A tryptophan marks one end of a helical site on the target, a MafI family immunity protein from Burkholderiales. Acidic side chains surround it, and a strip of isoleucine and leucine runs back from it toward an arginine.

Target sequence: MSNRTLIERIESGLADIRAGKISARTFAEIVRNNGRALEGMPYALIREFELLALELEIADWYVEDGFSPELAPLLVKTQAWLAMLPRDV

Starting minibinder: SLSFLLFLASKFEKKVRFLAARAKTEEEKKDALIVAQQGALDVLRAIKASRDADDDDDDDDDERRRRLRRFVFEEIPEMERELFQ

Predicted structure:
Amino acid sequence: MSNRTLIERIESGLADIRAGKISARTFAEIVRNNGRALEGMPYALIREFELLALELEIADWYVEDGFSPELAPLLVKTQAWLAMLPRDV
Amino acid sequence: SLSFLLFLASKFEKKVRFLAARAKTEEEKKDALIVAQQGALDVLRAIKASRDADDDDDDDDDERRRRLRRFVFEEIPEMERELFQ
Repeated sequence: MSNRTLIERIESGLADIRAGKISARTFAEIVRNNGRALEGMPYALIREFELLALELEIADWYVEDGFSPELAPLLVKTQAWLAMLPRDV
Repeated sequence: SLSFLLFLASKFEKKVRFLAARAKTEEEKKDALIVAQQGALDVLRAIKASRDADDDDDDDDDERRRRLRRFVFEEIPEMERELFQ
């Protein structure tokens, strides 16, 4: 599977969570599973998505425990991370 | 049990503090943060699994659950702020 296809899956997931169609836990799984399949990734970008996925999953727990998570900053960070990815590799 | 989870949370805190104290590069700091947040998530998952199994769910567990929540949601973030800015 090409990097372009994997990135498109993450971008689709980002649009879905912004539209309220999926949970932060589901989006974290999308980021983690597709991010881990990316090839040619610098370690800094690998660390970034692993951390993003963890933060997204913990944000899902905040809602269950009655906290009000700040999801929007995490989604902005995820979008910035996507913009750094090698699409033509 | 929740008492065992509190013990594991204490050991986990010591591991994170050790890694953070020795981290010199931004990459090493991010690695320590990943360990911290993975451990917090593991504790949360274990709490849920214990309640779903209907195991030792009595009134004393409310106090232990509150302490675990404070550890995960308040103490770990405070430690991260102190160690990573």

Every structure and binding outcome described here comes from computational prediction, not from measurement. Target residues are always identified as such, and all others belong to the binder.

The binder lays helix 2 along the site. E27, K30 and D31 meet target R47 and E48; L33, I34, Q37 and L41 cover target L51, L54 and I58; and L44 and K48 rest against target W61. From helix 3, R69 and F73 reach the region around target D65. Each mutant is made from the best design so far, called the current lead, and compared with it.

## Mutant 1: Q37R/F73Y

Q37R/F73Y has higher predicted affinity for the target than the starting design. R37 lies against target L54 and I58, as the glutamine does. At position 73, phenylalanine touches target W61, Y62, D65 and F67, whereas tyrosine keeps only target Y62 and D65 and adds a hydrogen bond to the latter.

A hydroxyl is a natural partner for a carboxylate, but either edit could account for the gain. Both carry forward in the current lead.

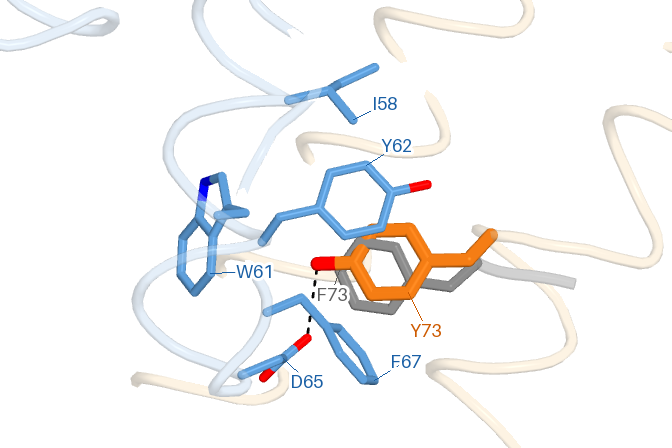
F73Y is shown with the old side chain in gray, the new one in orange, and target I58, W61, Y62, D65 and F67 in blue. The close-ups each come from a single predicted structure, whose polar contacts are dashed; the text goes by what most predictions agree on, which may be fewer bonds.

## Mutant 2: D31E/Y73K

The model says D31E/Y73K weakens the interface. It cannot place this mutant reliably, so only the old contacts are available to reason from. D31 forms a salt bridge with target R47, which a longer acid may fit less well. Lysine at 73 removes both the ring that meets target Y62 and the hydroxyl available to target D65. Neither edit is kept.

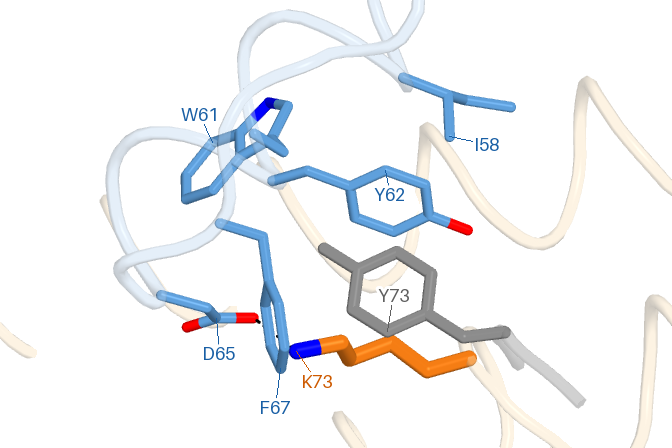
Y73K is shown near target Y62, D65 and F67.

## Mutant 3: K48R/Y73F

K48R/Y73F probably impairs binding, according to the prediction, and its docking is uncertain. In the current lead, K48 leans on target W61 and pairs with target E64. Arginine preserves the charge but has a broad, flat tip that may suit this spot less well, while phenylalanine at 73 cannot hydrogen-bond to target D65. The two effects cannot be separated, and the current lead stays.

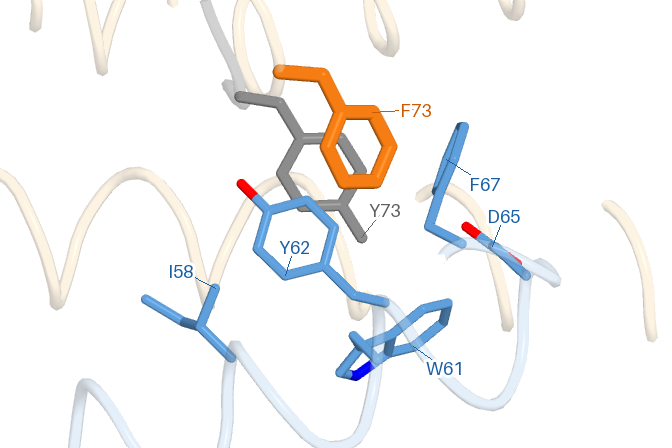
Y73F is shown beside target W61, Y62, D65 and F67.

## Mutant 4: L44V/K48H

Per the model, L44V/K48H probably leaves recognition of the target intact. Both positions still touch target W61. H48 exchanges the lysine's salt bridge to target E64 for a hydrogen bond to target D65, and Q38 replaces I34 against target L54. These trades may roughly cancel. With no clear gain, the edits are not adopted.

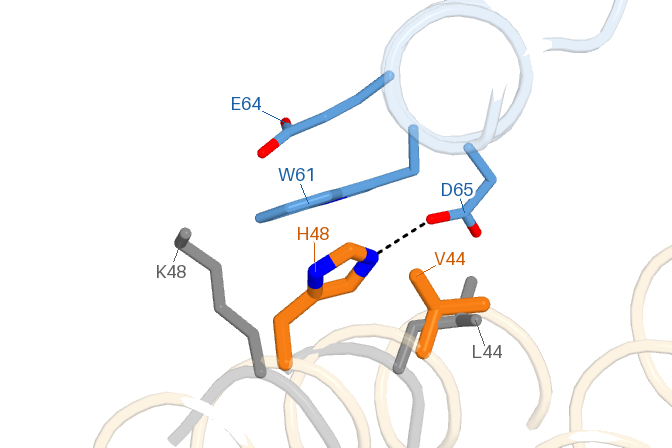
L44V/K48H is shown with target W61, E64 and D65.

## Mutant 5: L44V/R51H

The bottom line on L44V/R51H is much poorer predicted binding. No dependable complex emerges. In the current lead, L44 touches target W61 and R51 forms a salt bridge with target E64.

Histidine is shorter than arginine and mostly neutral, so it is unlikely to keep that bridge. Since valine at 44 is tolerated alongside K48H, suspicion falls on R51H, though it is not tested alone. The pair is dropped.

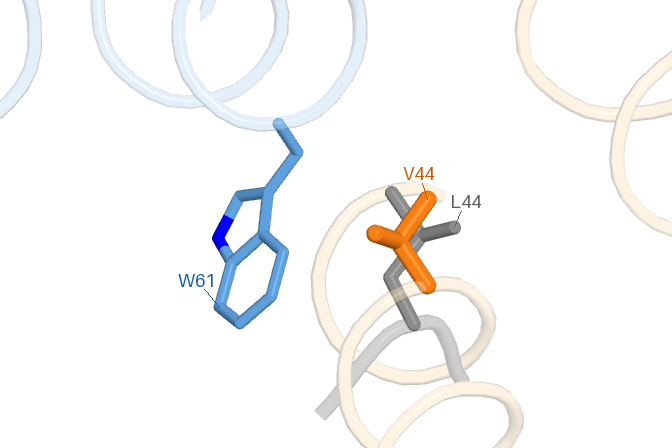
L44V is shown next to target W61.

## Mutant 6: R37K/Y73F

On this prediction, R37K/Y73F would make binding stronger. K37 keeps the arginine's contacts with target L54 and I58 and extends them to target L51 and E55. F73 gives up the hydrogen bond to target D65 and sits against target Y62 and F67. Q38 takes over from I34 at target L54, and E80 comes near the like-charged target E55.

Wider coverage by K37 is a plausible source of the gain, and the tyrosine hydrogen bond appears dispensable. This mutant becomes the current lead.

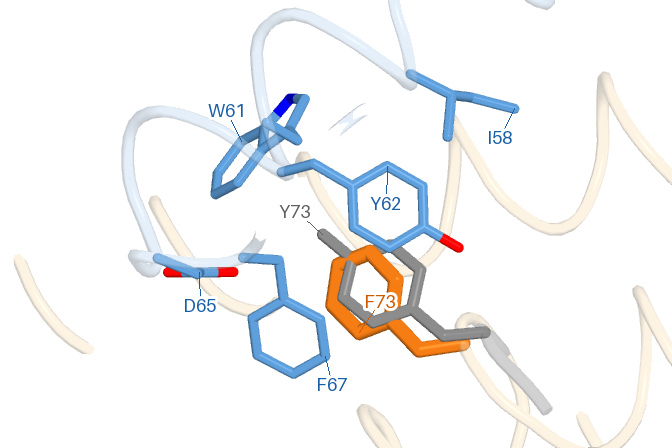
Y73F is shown among target I58, Y62, D65 and F67.

## Mutant 7: E27K/A40P

E27K/A40P has far lower predicted affinity than the current lead, and the model finds no convincing placement for it. E27 forms a salt bridge with target R47, so lysine would turn an attraction into a repulsion. A40 only grazes target I58, but it lies within helix 2, where proline would break a backbone hydrogen bond and could kink the main binding helix. Either edit could be responsible, and both are discarded.

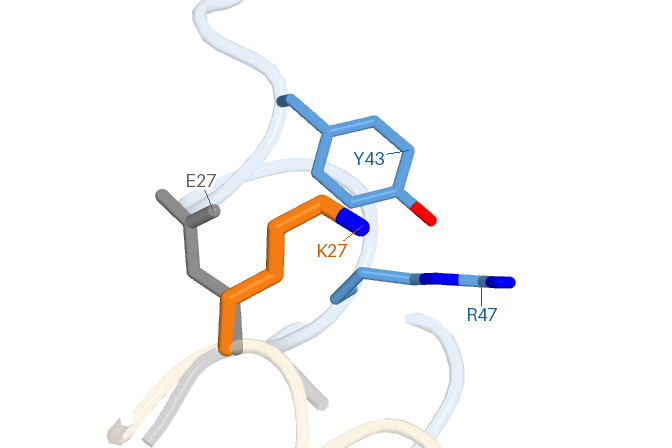
E27K is shown with target Y43 and R47.

## Mutant 8: D31T/L41H

The model says D31T/L41H greatly weakens the interface, leaving the bound arrangement unresolved. Threonine lacks the charge that pairs D31 with target R47. L41 lies against target E57 and I58, where a polar histidine ring may be a poor substitute for a greasy side chain. The current lead is unchanged.

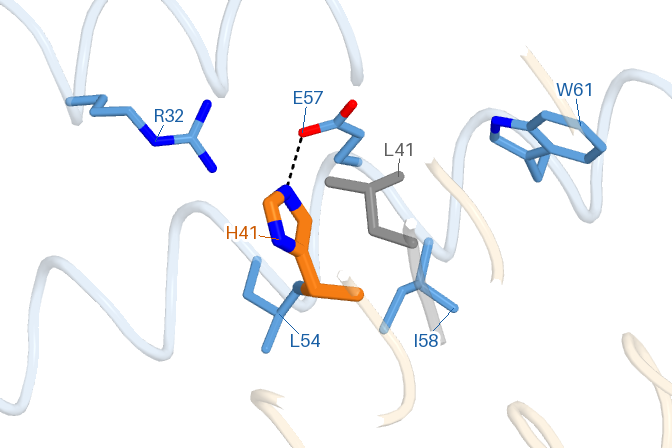
L41H is shown facing target L54, E57, I58 and W61.

## Mutant 9: I34K/L44F

I34K/L44F probably impairs binding severely, by this prediction, and yields no trustworthy new contacts. I34 nestles against target R47 and L51, so lysine would bring a positive charge beside both another positive charge and a hydrophobic surface. Phenylalanine may also crowd the space L44 fills at target I58 and W61. Neither edit goes forward.

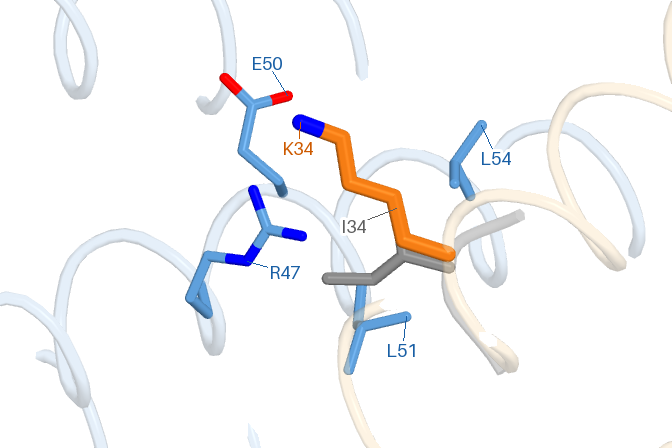
I34K is shown with target R47, E50, L51 and L54.

## Mutant 10: E27K/R45M

Per the model, E27K/R45M probably impairs recognition of the target by a wide margin. K27 leaves target R47 for target Y43, and M45 touches target W61 in place of the arginine's salt bridge to target E57. Packing also falls away between D31 and target R47, K37 and target L51, and L41 and target I58.

Both mutants carrying E27K fare badly, which suggests that target R47 prefers an acidic neighbor, although each includes a second edit. The current lead stands.

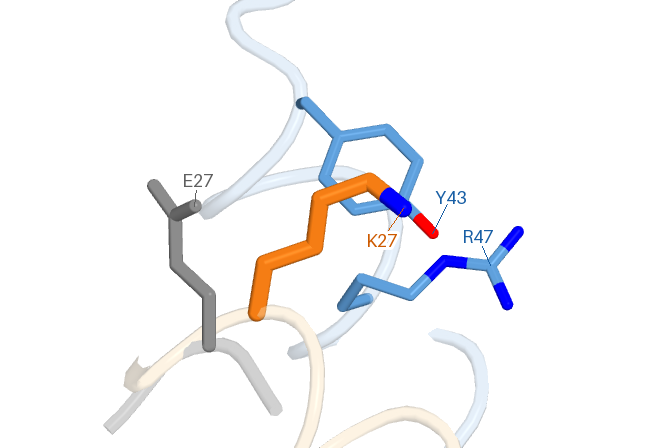
E27K is shown alongside target Y43 and R47.

## Mutant 11: L6A/L44R

The bottom line on L6A/L44R is improved predicted binding. Position 6, in helix 1, has no consistent target contact before or after. R44 loses the leucine's contact with target I58, stays against target W61 and adds a salt bridge to target E64. Arginine plausibly suits this spot because it can lie along an aromatic ring while its tip reaches an acid.

Elsewhere, K37 pairs with target E55, I34 reaches target L54 and L41 reaches target W61, while L33 leaves target L51 and K48 leaves target W61. An indirect contribution from L6A remains possible, and both edits enter the current lead.

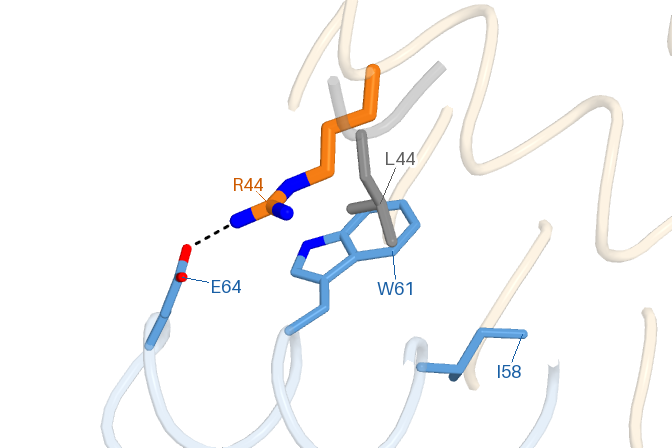
L44R is shown with target I58, W61 and E64.

## Mutant 12: K37M/L68W

On this prediction, K37M/L68W would make binding stronger. M37 gives up the salt bridge to target E55 but still lies against target L54, E55 and I58, and adds target L51. In helix 3, the larger W68 spans target I58 and W61, where leucine reaches only the latter. Better coverage of the hydrophobic strip may outweigh the lost charge pair, though neither edit is isolated.

The neighbors adjust too. L41 shifts from target W61 to target L54, K48 returns to target W61, and R65 settles against target D65. D31 loses its packing with target R47, and R44 its bridge to target E64. The mutant becomes the current lead.

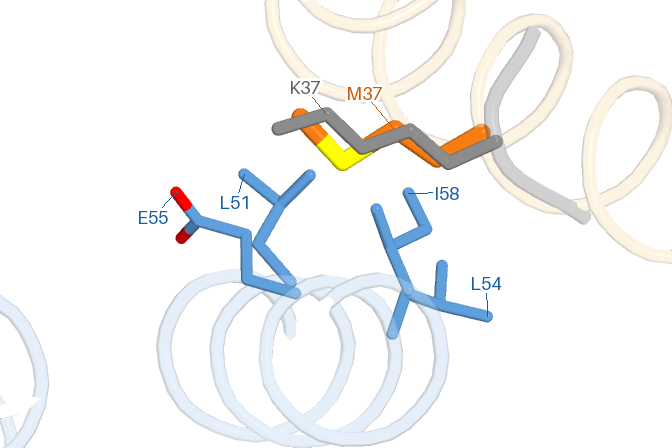
K37M is shown against target L51, L54, E55 and I58.

## Mutant 13: Q38R/R44L

Q38R/R44L has far lower computed affinity than the current lead. Whereas Q38 only brushes target L54, R38 rests against it and pairs with target E50, but also approaches the binder's own positive R36. L44 still touches target W61 but loses the salt bridge that R44 now makes with target D65.

L33 gains target L51, yet W68 comes off target I58 and W61, and R65 loses its packing with target D65. The added contacts apparently cannot offset this loosening of helix 3, and the edits are set aside.

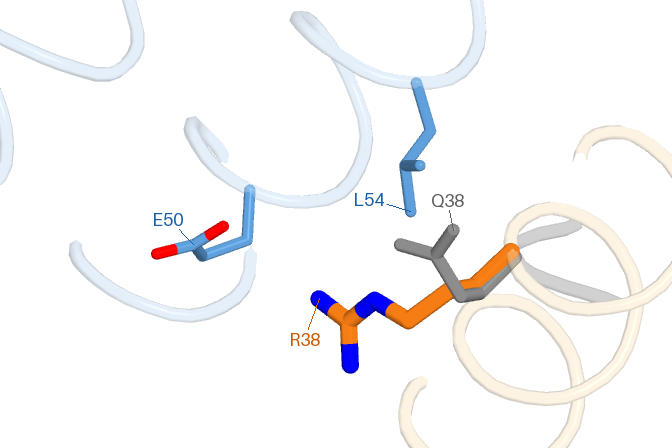
Q38R is shown with target E50 and L54.

## Mutant 14: R44K/R69W

The model says R44K/R69W sharply weakens the interface. K44 reproduces the arginine's contacts with target W61 and D65. R69 lies along target Y62 and F67 and forms a salt bridge with target D65, whereas W69 touches target W61, Y62 and D65 and offers that acid only a hydrogen bond.

Packing is also lost between L41 and target L54, R65 and target D65, and W68 and target I58. A bulky, neutral ring at 69 may displace its neighbors, though R44K could contribute. Neither edit is retained.

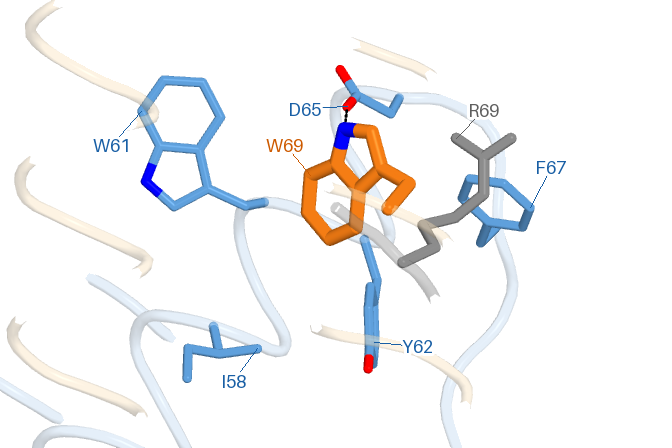
R69W is shown among target W61, Y62, D65 and F67.

## Mutant 15: M37K/K48R

M37K/K48R probably impairs binding greatly, in the model's estimate. K37 regains the salt bridge to target E55 but loses target L51. R48 keeps the bridge to target E64 but leaves target W61. Although D31 recovers its packing with target R47, R65 parts from target D65 and W68 from target I58.

Lysine at 37 is compatible with earlier leads, while both mutants with K48R do worse. That hints at a preference for lysine over arginine at 48, without proving it. The current lead remains.

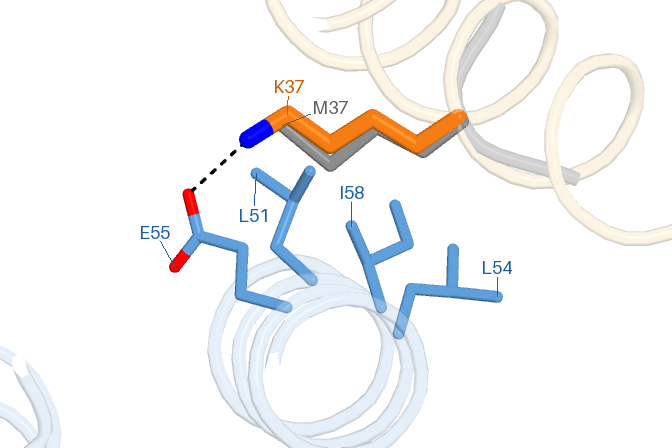
M37K is shown beside target L51, L54, E55 and I58.

## Mutant 16: L33M/R45A

Per the model, L33M/R45A probably impairs recognition of the target severely. Position 33 just skims target L51 with either side chain, while A45 loses the arginine's contact with target W61. Packing also disappears between K48 and target W61, L41 and target L54, and R65 and target D65.

In return, D31 settles against target R47, L41 against target W61 and F73 against target F67. Losing a long, positive side chain near an acidic surface may matter, but these mixed changes do not explain so large a drop. The edits are not kept.

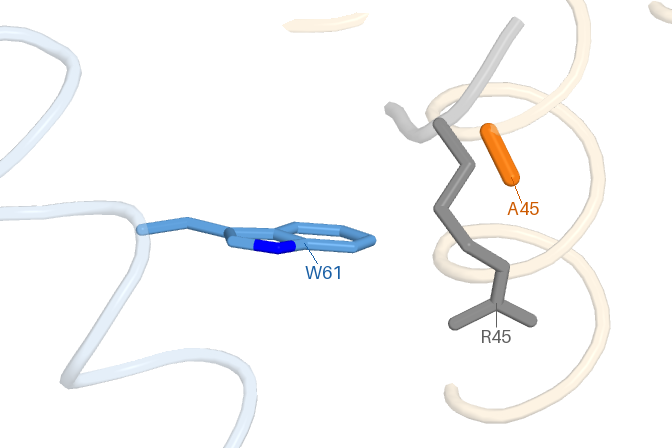
R45A is shown next to target W61.

## What the target wants

The best design overall is mutant 12, which differs from the start by L6A/Q37M/L44R/L68W. It is predicted to bind far better than the starting design, and its interface is modelled with confidence.

Final sequence: SLSFLAFLASKFEKKVRFLAARAKTEEEKKDALIVAMQGALDVRRAIKASRDADDDDDDDDDERRRRWRRFVFEEIPEMERELFQ

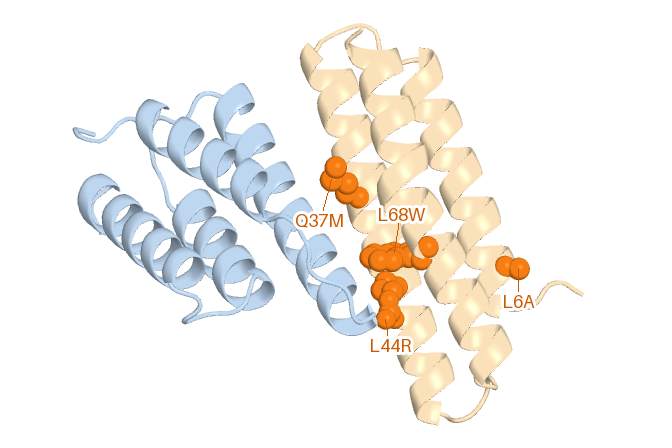
The whole final complex is shown with the target in pale blue, the binder in pale orange, and the side chains that differ from the start as orange spheres.

The predictions favor a binder that matches three zones of the target helix. At one end, they favor complementary charges, with acidic E27 and D31 beside target R47 and basic K30 beside target E48. Across the middle, they favor hydrophobic side chains: I34, M37 and L41 cover the strip of target L51, L54 and I58, while W68, V72 and F73 close around target I58 and reach target W61 and Y62.

At the other end, they favor long, positive side chains that can both lie along aromatic rings and reach acids. R44, R45 and K48 surround target W61, K48 pairs with target E64, and R44, R65 and R69 pair with target D65.

Because the edits all come in pairs, the cautions are inferences. The predictions argue against lysine at 27 or 34 near target R47, proline within helix 2, and histidine at 41. They also discourage removing the positive charge at 44, 45, 51 or 69, or assuming that arginine can stand in for K48. An extra salt bridge is no guarantee of stronger predicted binding when packing around target I58 and W61 is lost along the way.